Interviewer: The target is the DUF4326 domain-containing protein from Streptomyces, and the binder is a 65-residue minibinder.

Target sequence: MPSRIQRRRTAGWRKPEGCVIVDRTSRFGNPFTVVAAIEARSYTESEARQYTVSAFKQWLAGSRAEWTSEEADRKRERILAGLPLLVGHDLACACAPRALCHADVLLEWATAPDLDERIAKARKHVDRQRAADGLDPMHSSGEAA

Starting binder sequence: SAKEELKRVLDFMKFHIEYDGVKDKEVLDAAKYYTEEYEKAKTEEEFERLFKEAAAFQFDHFFKQ

Predicted starting complex, target first:
Amino acid sequence: MPSRIQRRRTAGWRKPEGCVIVDRTSRFGNPFTVVAAIEARSYTESEARQYTVSAFKQWLAGSRAEWTSEEADRKRERILAGLPLLVGHDLACACAPRALCHADVLLEWATAPDLDERIAKARKHVDRQRAADGLDPMHSSGEAA
Amino acid sequence: SAKEELKRVLDFMKFHIEYDGVKDKEVLDAAKYYTEEYEKAKTEEEFERLFKEAAAFQFDHFFKQ
Repeated sequence: MPSRIQRRRTAGWRKPEGCVIVDRTSRFGNPFTVVAAIEARSYTESEARQYTVSAFKQWLAGSRAEWTSEEADRKRERILAGLPLLVGHDLACACAPRALCHADVLLEWATAPDLDERIAKARKHVDRQRAADGLDPMHSSGEAA
Repeated sequence: SAKEELKRVLDFMKFHIEYDGVKDKEVLDAAKYYTEEYEKAKTEEEFERLFKEAAAFQFDHFFKQ
């Protein structure tokens, strides 16, 4: 049963076998930062943490509202395409065990029995929003014109 | 600009409604209200006030744990 584990910086810590690191050193990092949220919205640190995890959740599901750019669309797709690689693996992040963390969002996706359908749905949502902005679709499968 | 920021909040609420099939009356009412106000507003000051209100609603209903 896959779980979230804390990545530590202490001497002698080693990544457990079969664990995947999902912090910002990997493609699975949360692009929504606490610092940026504080600067943009004058949030407290606690509020910013709530925002960044919630924004990641909506963004991964296909929302372009929080970050509308080709860069964001490409980054989301790299994560979506990689989600099958997380199936069956513990996920490591630096967050304290009970702190809100984007790794919990990734874990929810990677343990969902309908993962493939969730990925397809997110891709469809992205292309609908891209079409509304006059952009070409990124995902042609399931989008017969 | 405040107009662009307000539109991002509206787009967020529209996505949430479509994605989750939300039947929460407060969210549906807020999405309708702020969409109508967005269409009526003309000045930067109006957009700034609307954005602050809509962003506070967004936090309280979607981000606040």

Designer: The structures and the effects of every change are computed from models of the interface; nothing here was measured at the bench.

Interviewer: The first mutant carries D11E and F63S. Would it be a stronger or a weaker candidate for binding the target?

Designer: D11, on the binder's helix 1, only grazes the target's A65. F63, in the loop near the binder's end, packs against the target's Y51 and S54. The mutant is predicted to be weaker, so the start remains the running best. The model settles on no reliable pose, leaving no new contacts to read. Serine probably offers too little greasy surface to replace the ring, though D11E may share the blame.

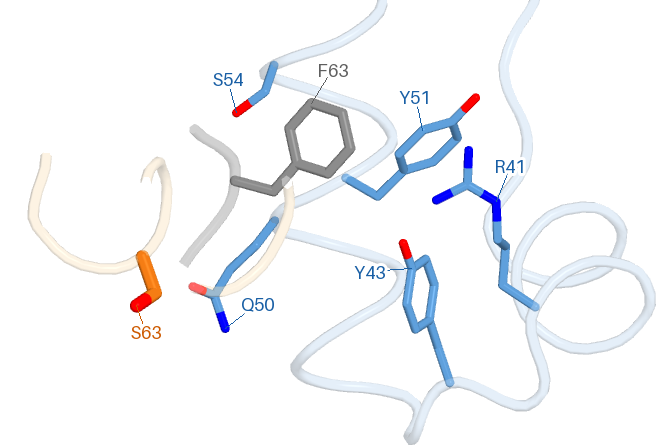
F63S, with the mutant laid onto the earlier design's pose, near the target's R41, Y43, Q50, Y51 and S54; the old side chain is gray, the new one orange and the target's residues blue. The close-ups each come from a single predicted structure, whose polar contacts are dashed; some don't hold up in repeat predictions, and the text doesn't count them.

Interviewer: Next, Q58E and F59Y together. Do they hurt the binder's binding?

Designer: Both sit on the binder's helix 3. Its Q58 hydrogen-bonds to the target's R41, and its F59 packs on the target's Y43 and E47. Yes, binding is predicted to be weaker, and the running best stays. Again the pose is unreliable. Tyrosine's added hydroxyl may not suit F59's place, but this pair can't separate the two changes.

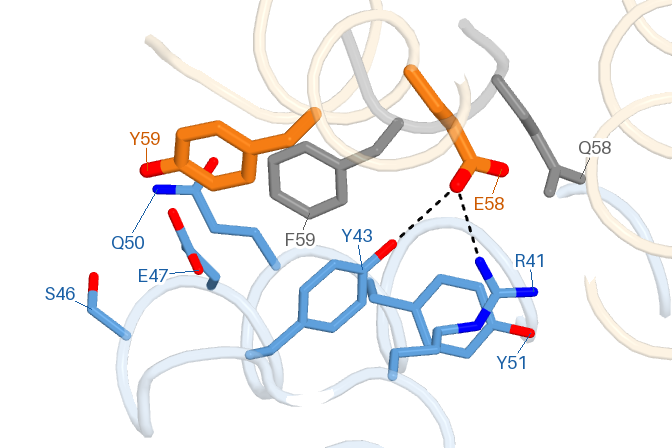
F59Y and Q58E, near the target's R41, Y43, S46, E47, Q50 and Y51.

Interviewer: Can you tell me whether D20E plus A55K improves or worsens binding to the target?

Designer: D20, on helix 1, has no steady contact with the target, and A55, on helix 3, just brushes the target's R41. The pair is predicted to improve binding, and this mutant becomes the running best. K55's side chain now hydrogen-bonds to the backbone of the target's R41 and packs along that residue. E20 still has no steady contact. Lysine's longer, polar side chain likely helps, but D20E can't be ruled out as a contributor.

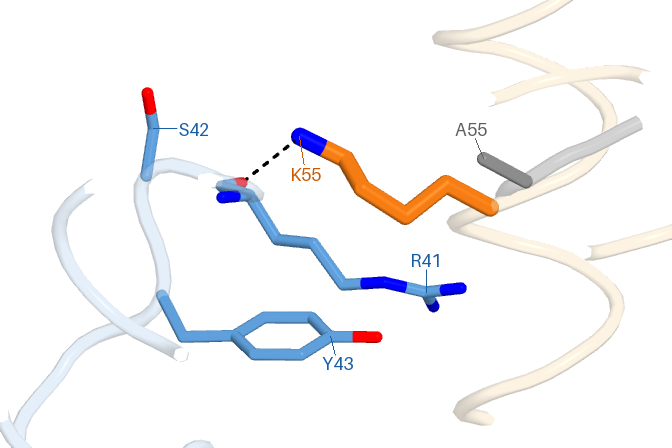
A55K, near the target's R41, S42 and Y43.

Interviewer: On that running best, do F15Q and Y19I strengthen how the binder holds onto the target?

Designer: Both are on helix 1. F15 packs on the target's Q58, A61, G62, S63 and H125, while Y19 packs on H125 alone. Yes, the predicted gain is large, and this is the new running best. Q15 hydrogen-bonds to the target's S63 and Q129 and to the backbone of its R64 and A65. I19 takes over the packing on A61, G62, S63 and H125, and the binder's E20 gains a hydrogen bond to the target's Q58. A polar side chain seems to suit the loop beside Q15, with a compact greasy one next to it; the credit is shared.

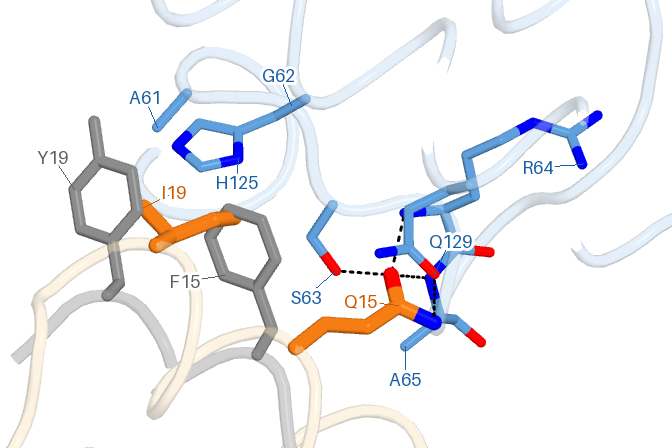
F15Q and Y19I, near the target's A61, G62, S63, R64, A65, H125 and Q129.

Interviewer: Would R8L with E18L help or hurt the interaction with the target?

Designer: R8, on helix 1, forms a salt bridge with the target's E66 and packs on it and on R41, despite sharing R41's positive charge. E18, on the same helix, hydrogen-bonds to the target's Q129. The pair is expected to hurt, and badly, so the running best holds. No dependable pose emerges. Leucine can make neither the salt bridge nor the hydrogen bond, which may be the reason, but the two losses can't be weighed separately.

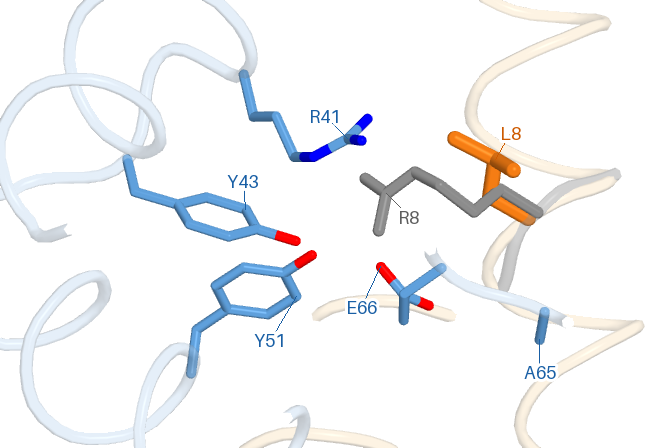
R8L, with the mutant laid onto the earlier design's pose, near the target's R41, Y43, Y51, A65 and E66.

Interviewer: Take D11E and F63L. Would that mutant be a stronger or a weaker candidate?

Designer: D11 packs on the target's A65, and F63 on its Y51 and S54. Much weaker, by the prediction, and the running best is unchanged. Yet E11 still packs on A65, and L63 still packs on Y51 and S54, even adding a backbone hydrogen bond to S54. The listed contacts don't explain so large a drop.

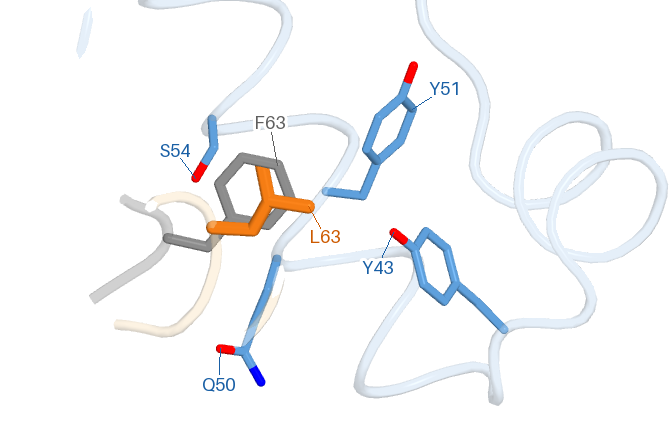
F63L, near the target's Y43, Q50, Y51 and S54.

Interviewer: Now R8K alone. Does it hurt the binder's binding?

Designer: R8 still has its salt bridge to the target's E66 and its packing on R41 and E66. Yes, the predicted loss is large, and the running best stands. The pose is not reliable enough to show what K8 does. Since lysine keeps the positive charge, charge alone is apparently not enough here.

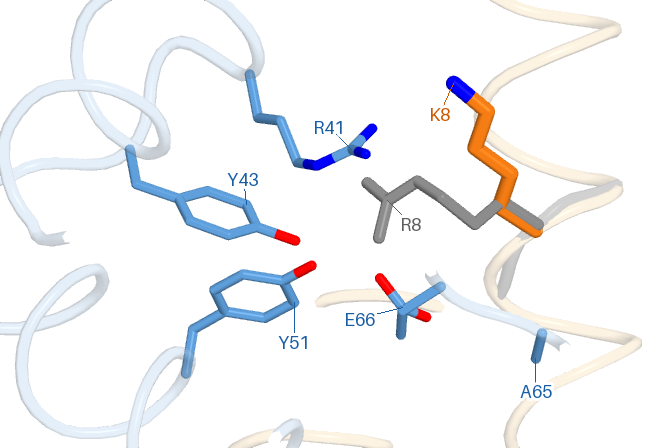
R8K, with the mutant laid onto the earlier design's pose, near the target's R41, Y43, Y51, A65 and E66.

Interviewer: Can you tell me whether V9I improves or worsens binding?

Designer: V9 is on helix 1 but has no steady contact with the target. The change is predicted to improve binding, and the mutant becomes the running best. I9 makes no steady contact either, so the interface doesn't explain the gain.

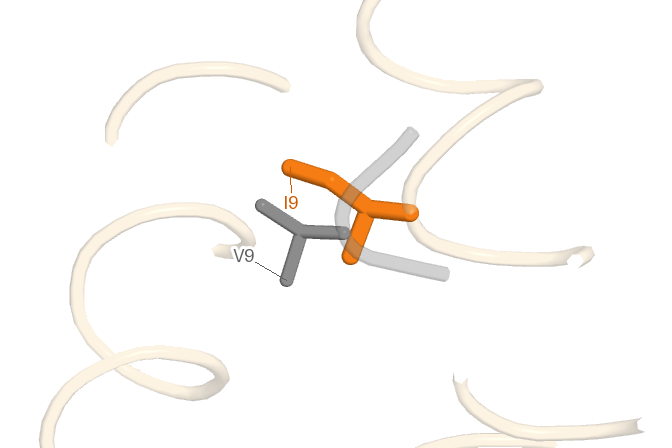
V9I, with no target residue close enough to be drawn.

Interviewer: Does D11F strengthen how the binder holds onto the target?

Designer: D11 barely reaches the target's A65. No, binding is predicted to get much weaker, and the running best stays. The model finds no trustworthy pose. A bulky, greasy ring may simply not suit a spot held by a small, charged residue.

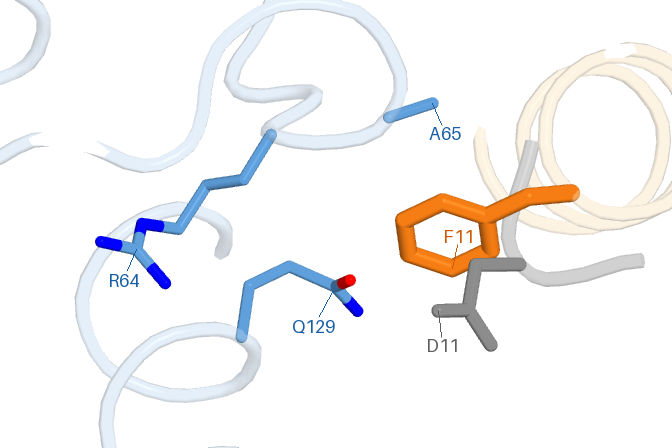
D11F, near the target's R64, A65 and Q129.

Interviewer: Would I19E help or hurt the interaction with the target?

Designer: I19 packs on the target's A61, G62, S63 and H125. It should hurt severely, according to the prediction, and the running best is kept. The binder shifts to a different pose, where E19 forms salt bridges with the target's K124 and R128 and packs on K124 and H125. Those opposite charges apparently don't make up for losing the greasy contact.

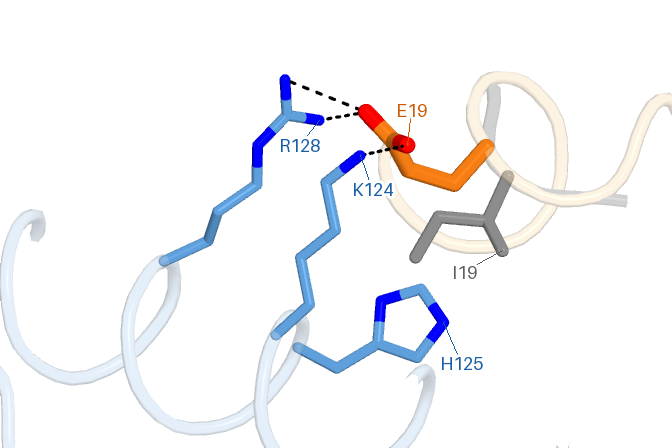
I19E, with the old binder laid onto the new pose, near the target's K124, H125 and R128.

Interviewer: Would the F12N mutant be a stronger or a weaker candidate?

Designer: F12, on helix 1, packs on the target's Q58, A65 and E66. Far weaker, the model predicts, so the running best remains. There is no reliable pose to inspect. Asparagine is smaller and polar, and probably can't replace the ring's broad greasy surface.

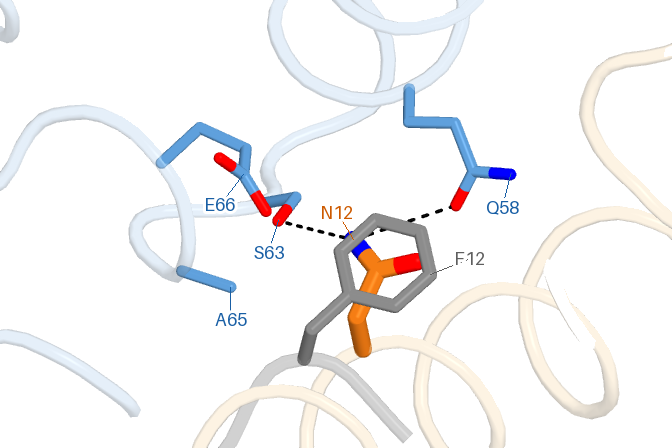
F12N, near the target's Q58, S63, A65 and E66.

Interviewer: Do H16Y and K64L, made together, hurt the binder's binding?

Designer: H16, on helix 1, hydrogen-bonds to the target's Q58 and packs on it. K64, in the end loop, barely meets the target's Q50. No, they are predicted to help, and this mutant is the new running best. Y16 keeps the packing on Q58 without the hydrogen bond. L64 packs on the target's V53, K57 and L100, and its backbone hydrogen-bonds to Q50 and S54. Nearby, the binder's F59 gains a backbone hydrogen bond to Q50, and F63 packs there too. Q15 gains packing on S63 but loses its hydrogen bond to A65's backbone. Greasy leucine plausibly suits V53 and L100, though H16Y may contribute.

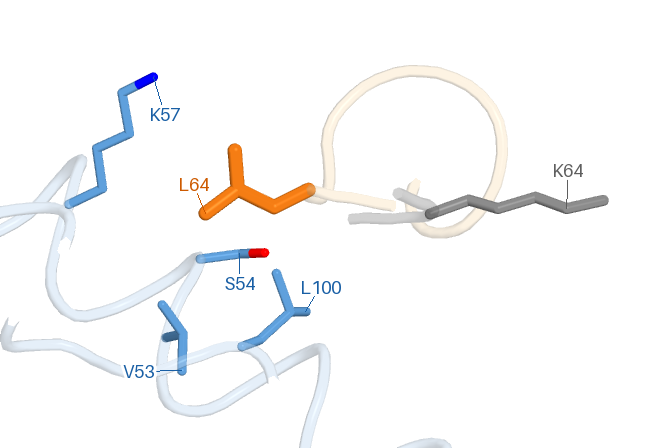
K64L, with the old binder laid onto the new pose, near the target's V53, S54, K57 and L100.

Interviewer: F59Y on its own: can you tell me whether it improves or worsens binding?

Designer: F59 now packs on the target's Y43, E47 and Q50, with its backbone bonded to Q50. The change is predicted to worsen binding greatly, and the running best holds. The pose can't be relied on. Tyrosine keeps the aromatic ring, so the extra polar hydroxyl is the likely problem.

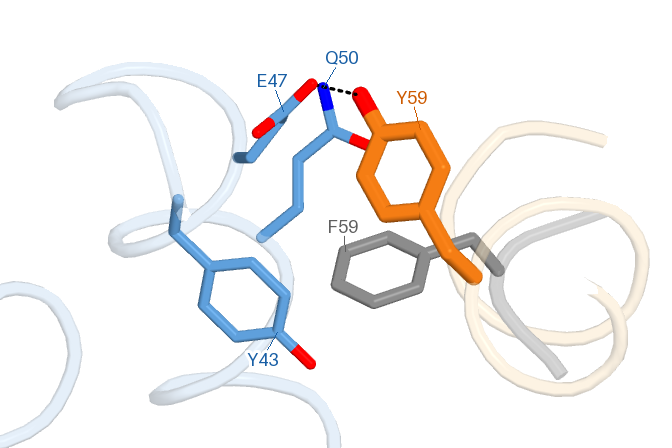
F59Y, near the target's Y43, E47 and Q50.

Interviewer: Does F63E strengthen how the binder holds onto the target?

Designer: F63 packs on the target's Q50, Y51 and S54. No, binding is predicted to be far weaker, and the running best stays put. E63 has no steady contact, and its neighbor L64 loses its backbone hydrogen bonds to Q50 and S54 and its packing on L100. A charged side chain is probably a poor substitute for a greasy ring here.

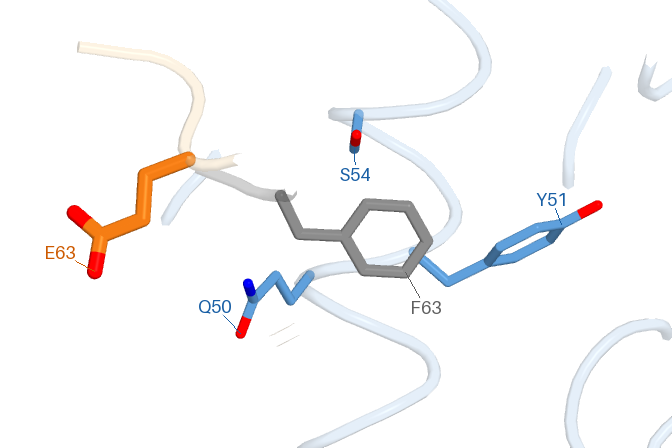
F63E, near the target's Q50, Y51 and S54.

Interviewer: Would E20Q with F63H help or hurt?

Designer: E20 hydrogen-bonds to the target's Q58, and F63 packs on Q50, Y51 and S54. Hurt, and by a wide predicted margin; the running best is unchanged. Q20 keeps the bond to Q58. H63 packs on Y51 and S54 and hydrogen-bonds to S54, but no longer packs on Q50. R8 gains a hydrogen bond to the target's Y43, and the binder's F62 gains a backbone one to S54, while F59 and L64 lose their backbone bonds. Histidine's more polar ring may fit less well, though the pair leaves some doubt.

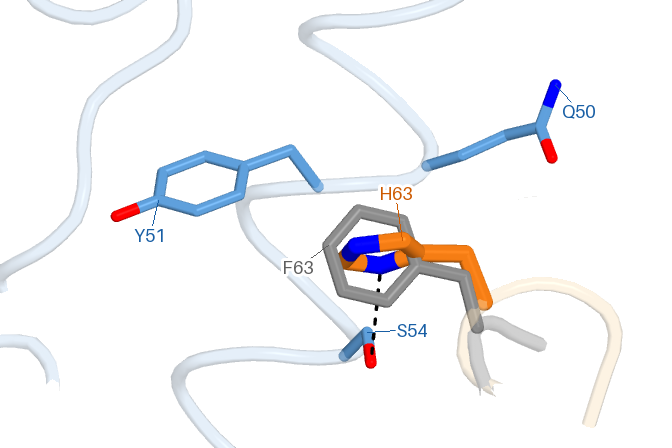
F63H, near the target's Q50, Y51 and S54.

Interviewer: And R8L with F63I: a stronger or a weaker candidate?

Designer: R8 has its salt bridge to the target's E66 and packs on R41 and E66; F63 packs on Q50, Y51 and S54. Much weaker, as modelled, and the running best stays. The binder adopts a different pose, with L8 scarcely touching the target's S46 and I63 packing on K57. Losing both the charge and the ring could explain it, but not which matters more.

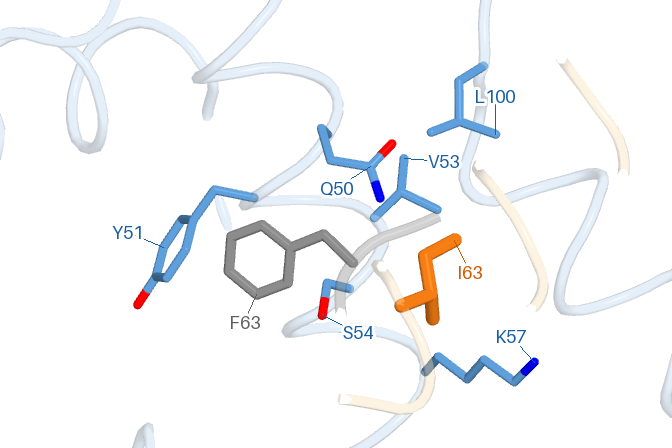
F63I, near the target's Q50, Y51, V53, S54, K57 and L100.

Interviewer: Do K55R and F59L hurt the binder's binding?

Designer: K55 forms a salt bridge with the target's E47 and packs on Y43. F59 packs on Y43, E47 and Q50, with its backbone bond to Q50. No, predicted binding is essentially unchanged, and the running best is retained. R55's side chain hydrogen-bonds to the backbone of the target's R41 and S42 and packs on Y43, but the salt bridge goes. L59 keeps Y43 and E47 and loses Q50, while F63 adds packing on Y43. The pair preserves a positive charge and a greasy side chain, which may be why it evens out.

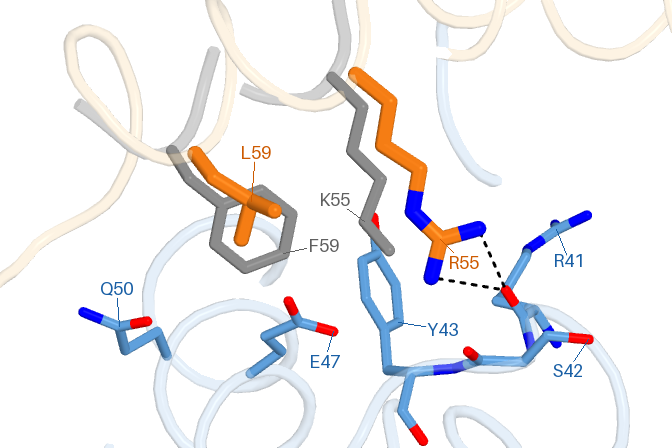
F59L and K55R, near the target's R41, S42, Y43, E47 and Q50.

Interviewer: Can you tell me whether F12M plus E20V improves or worsens binding?

Designer: F12 packs on the target's Q58 and E66, and E20 hydrogen-bonds to Q58. The pair is predicted to worsen binding greatly, so the running best stays. No pose is firm enough to read. Valine can't make E20's hydrogen bond and methionine has no ring, but the damage can't be divided between them.

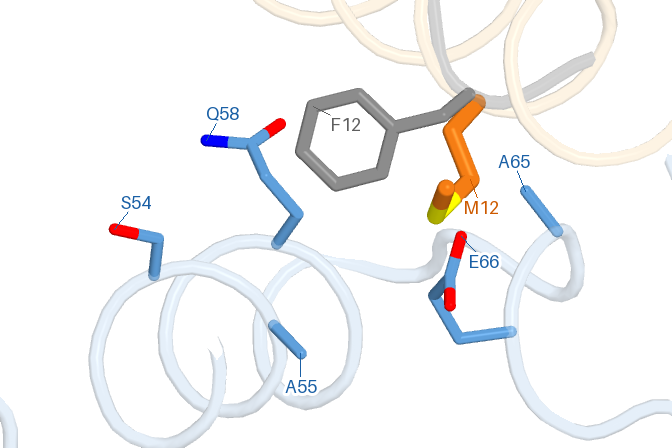
F12M, with the mutant laid onto the earlier design's pose, near the target's S54, A55, Q58, A65 and E66.

Interviewer: So which design is the overall best?

Designer: The one carrying V9I, F15Q, H16Y, Y19I, D20E, A55K and K64L, predicted to be far better than the start.

Final binder sequence: SAKEELKRILDFMKQYIEIEGVKDKEVLDAAKYYTEEYEKAKTEEEFERLFKEAKAFQFDHFFLQ

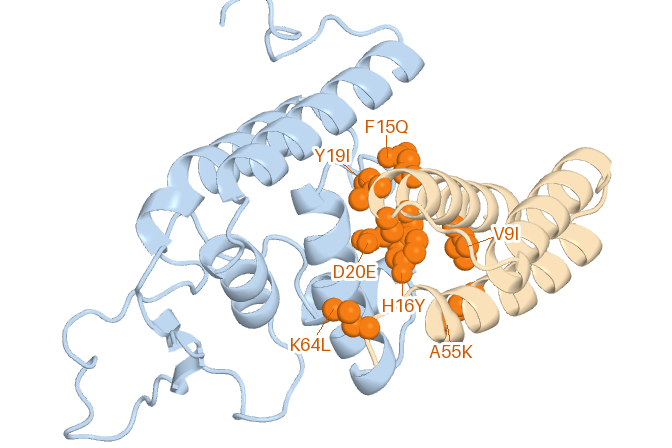
The whole final complex, with the target pale blue, the binder pale orange and the side chains that differ from the start shown as orange spheres.

Interviewer: What does this target want from a binder?

Designer: On helix 1, the predictions favor arginine at 8, facing the target's E66; even lysine does badly. They favor phenylalanine at 12 against Q58 and E66, and a greasy residue such as isoleucine at 19, where glutamate fails. Glutamine at 15 suits the polar loop around S63, though it was only tried alongside Y19I. E20's hydrogen bond to Q58 looks useful but was never tested alone. Isoleucine at 9 helps for reasons the contacts don't show.

On helix 3, a positive charge at 55 suits the stretch from R41 to E47, judging by paired changes. Position 59 wants a greasy side chain: tyrosine does badly, while leucine seems tolerable alongside K55R. In the end loop, phenylalanine at 63 is the safest choice. Glutamate fails there by itself, and serine, leucine, histidine and isoleucine all appear in weaker pairs. Leucine at 64 suits V53 and L100, with H16Y sharing the credit.

What to avoid, then, is charge at 19 or 63, a polar swap at 12, an added hydroxyl at 59 and a bulky ring at 11.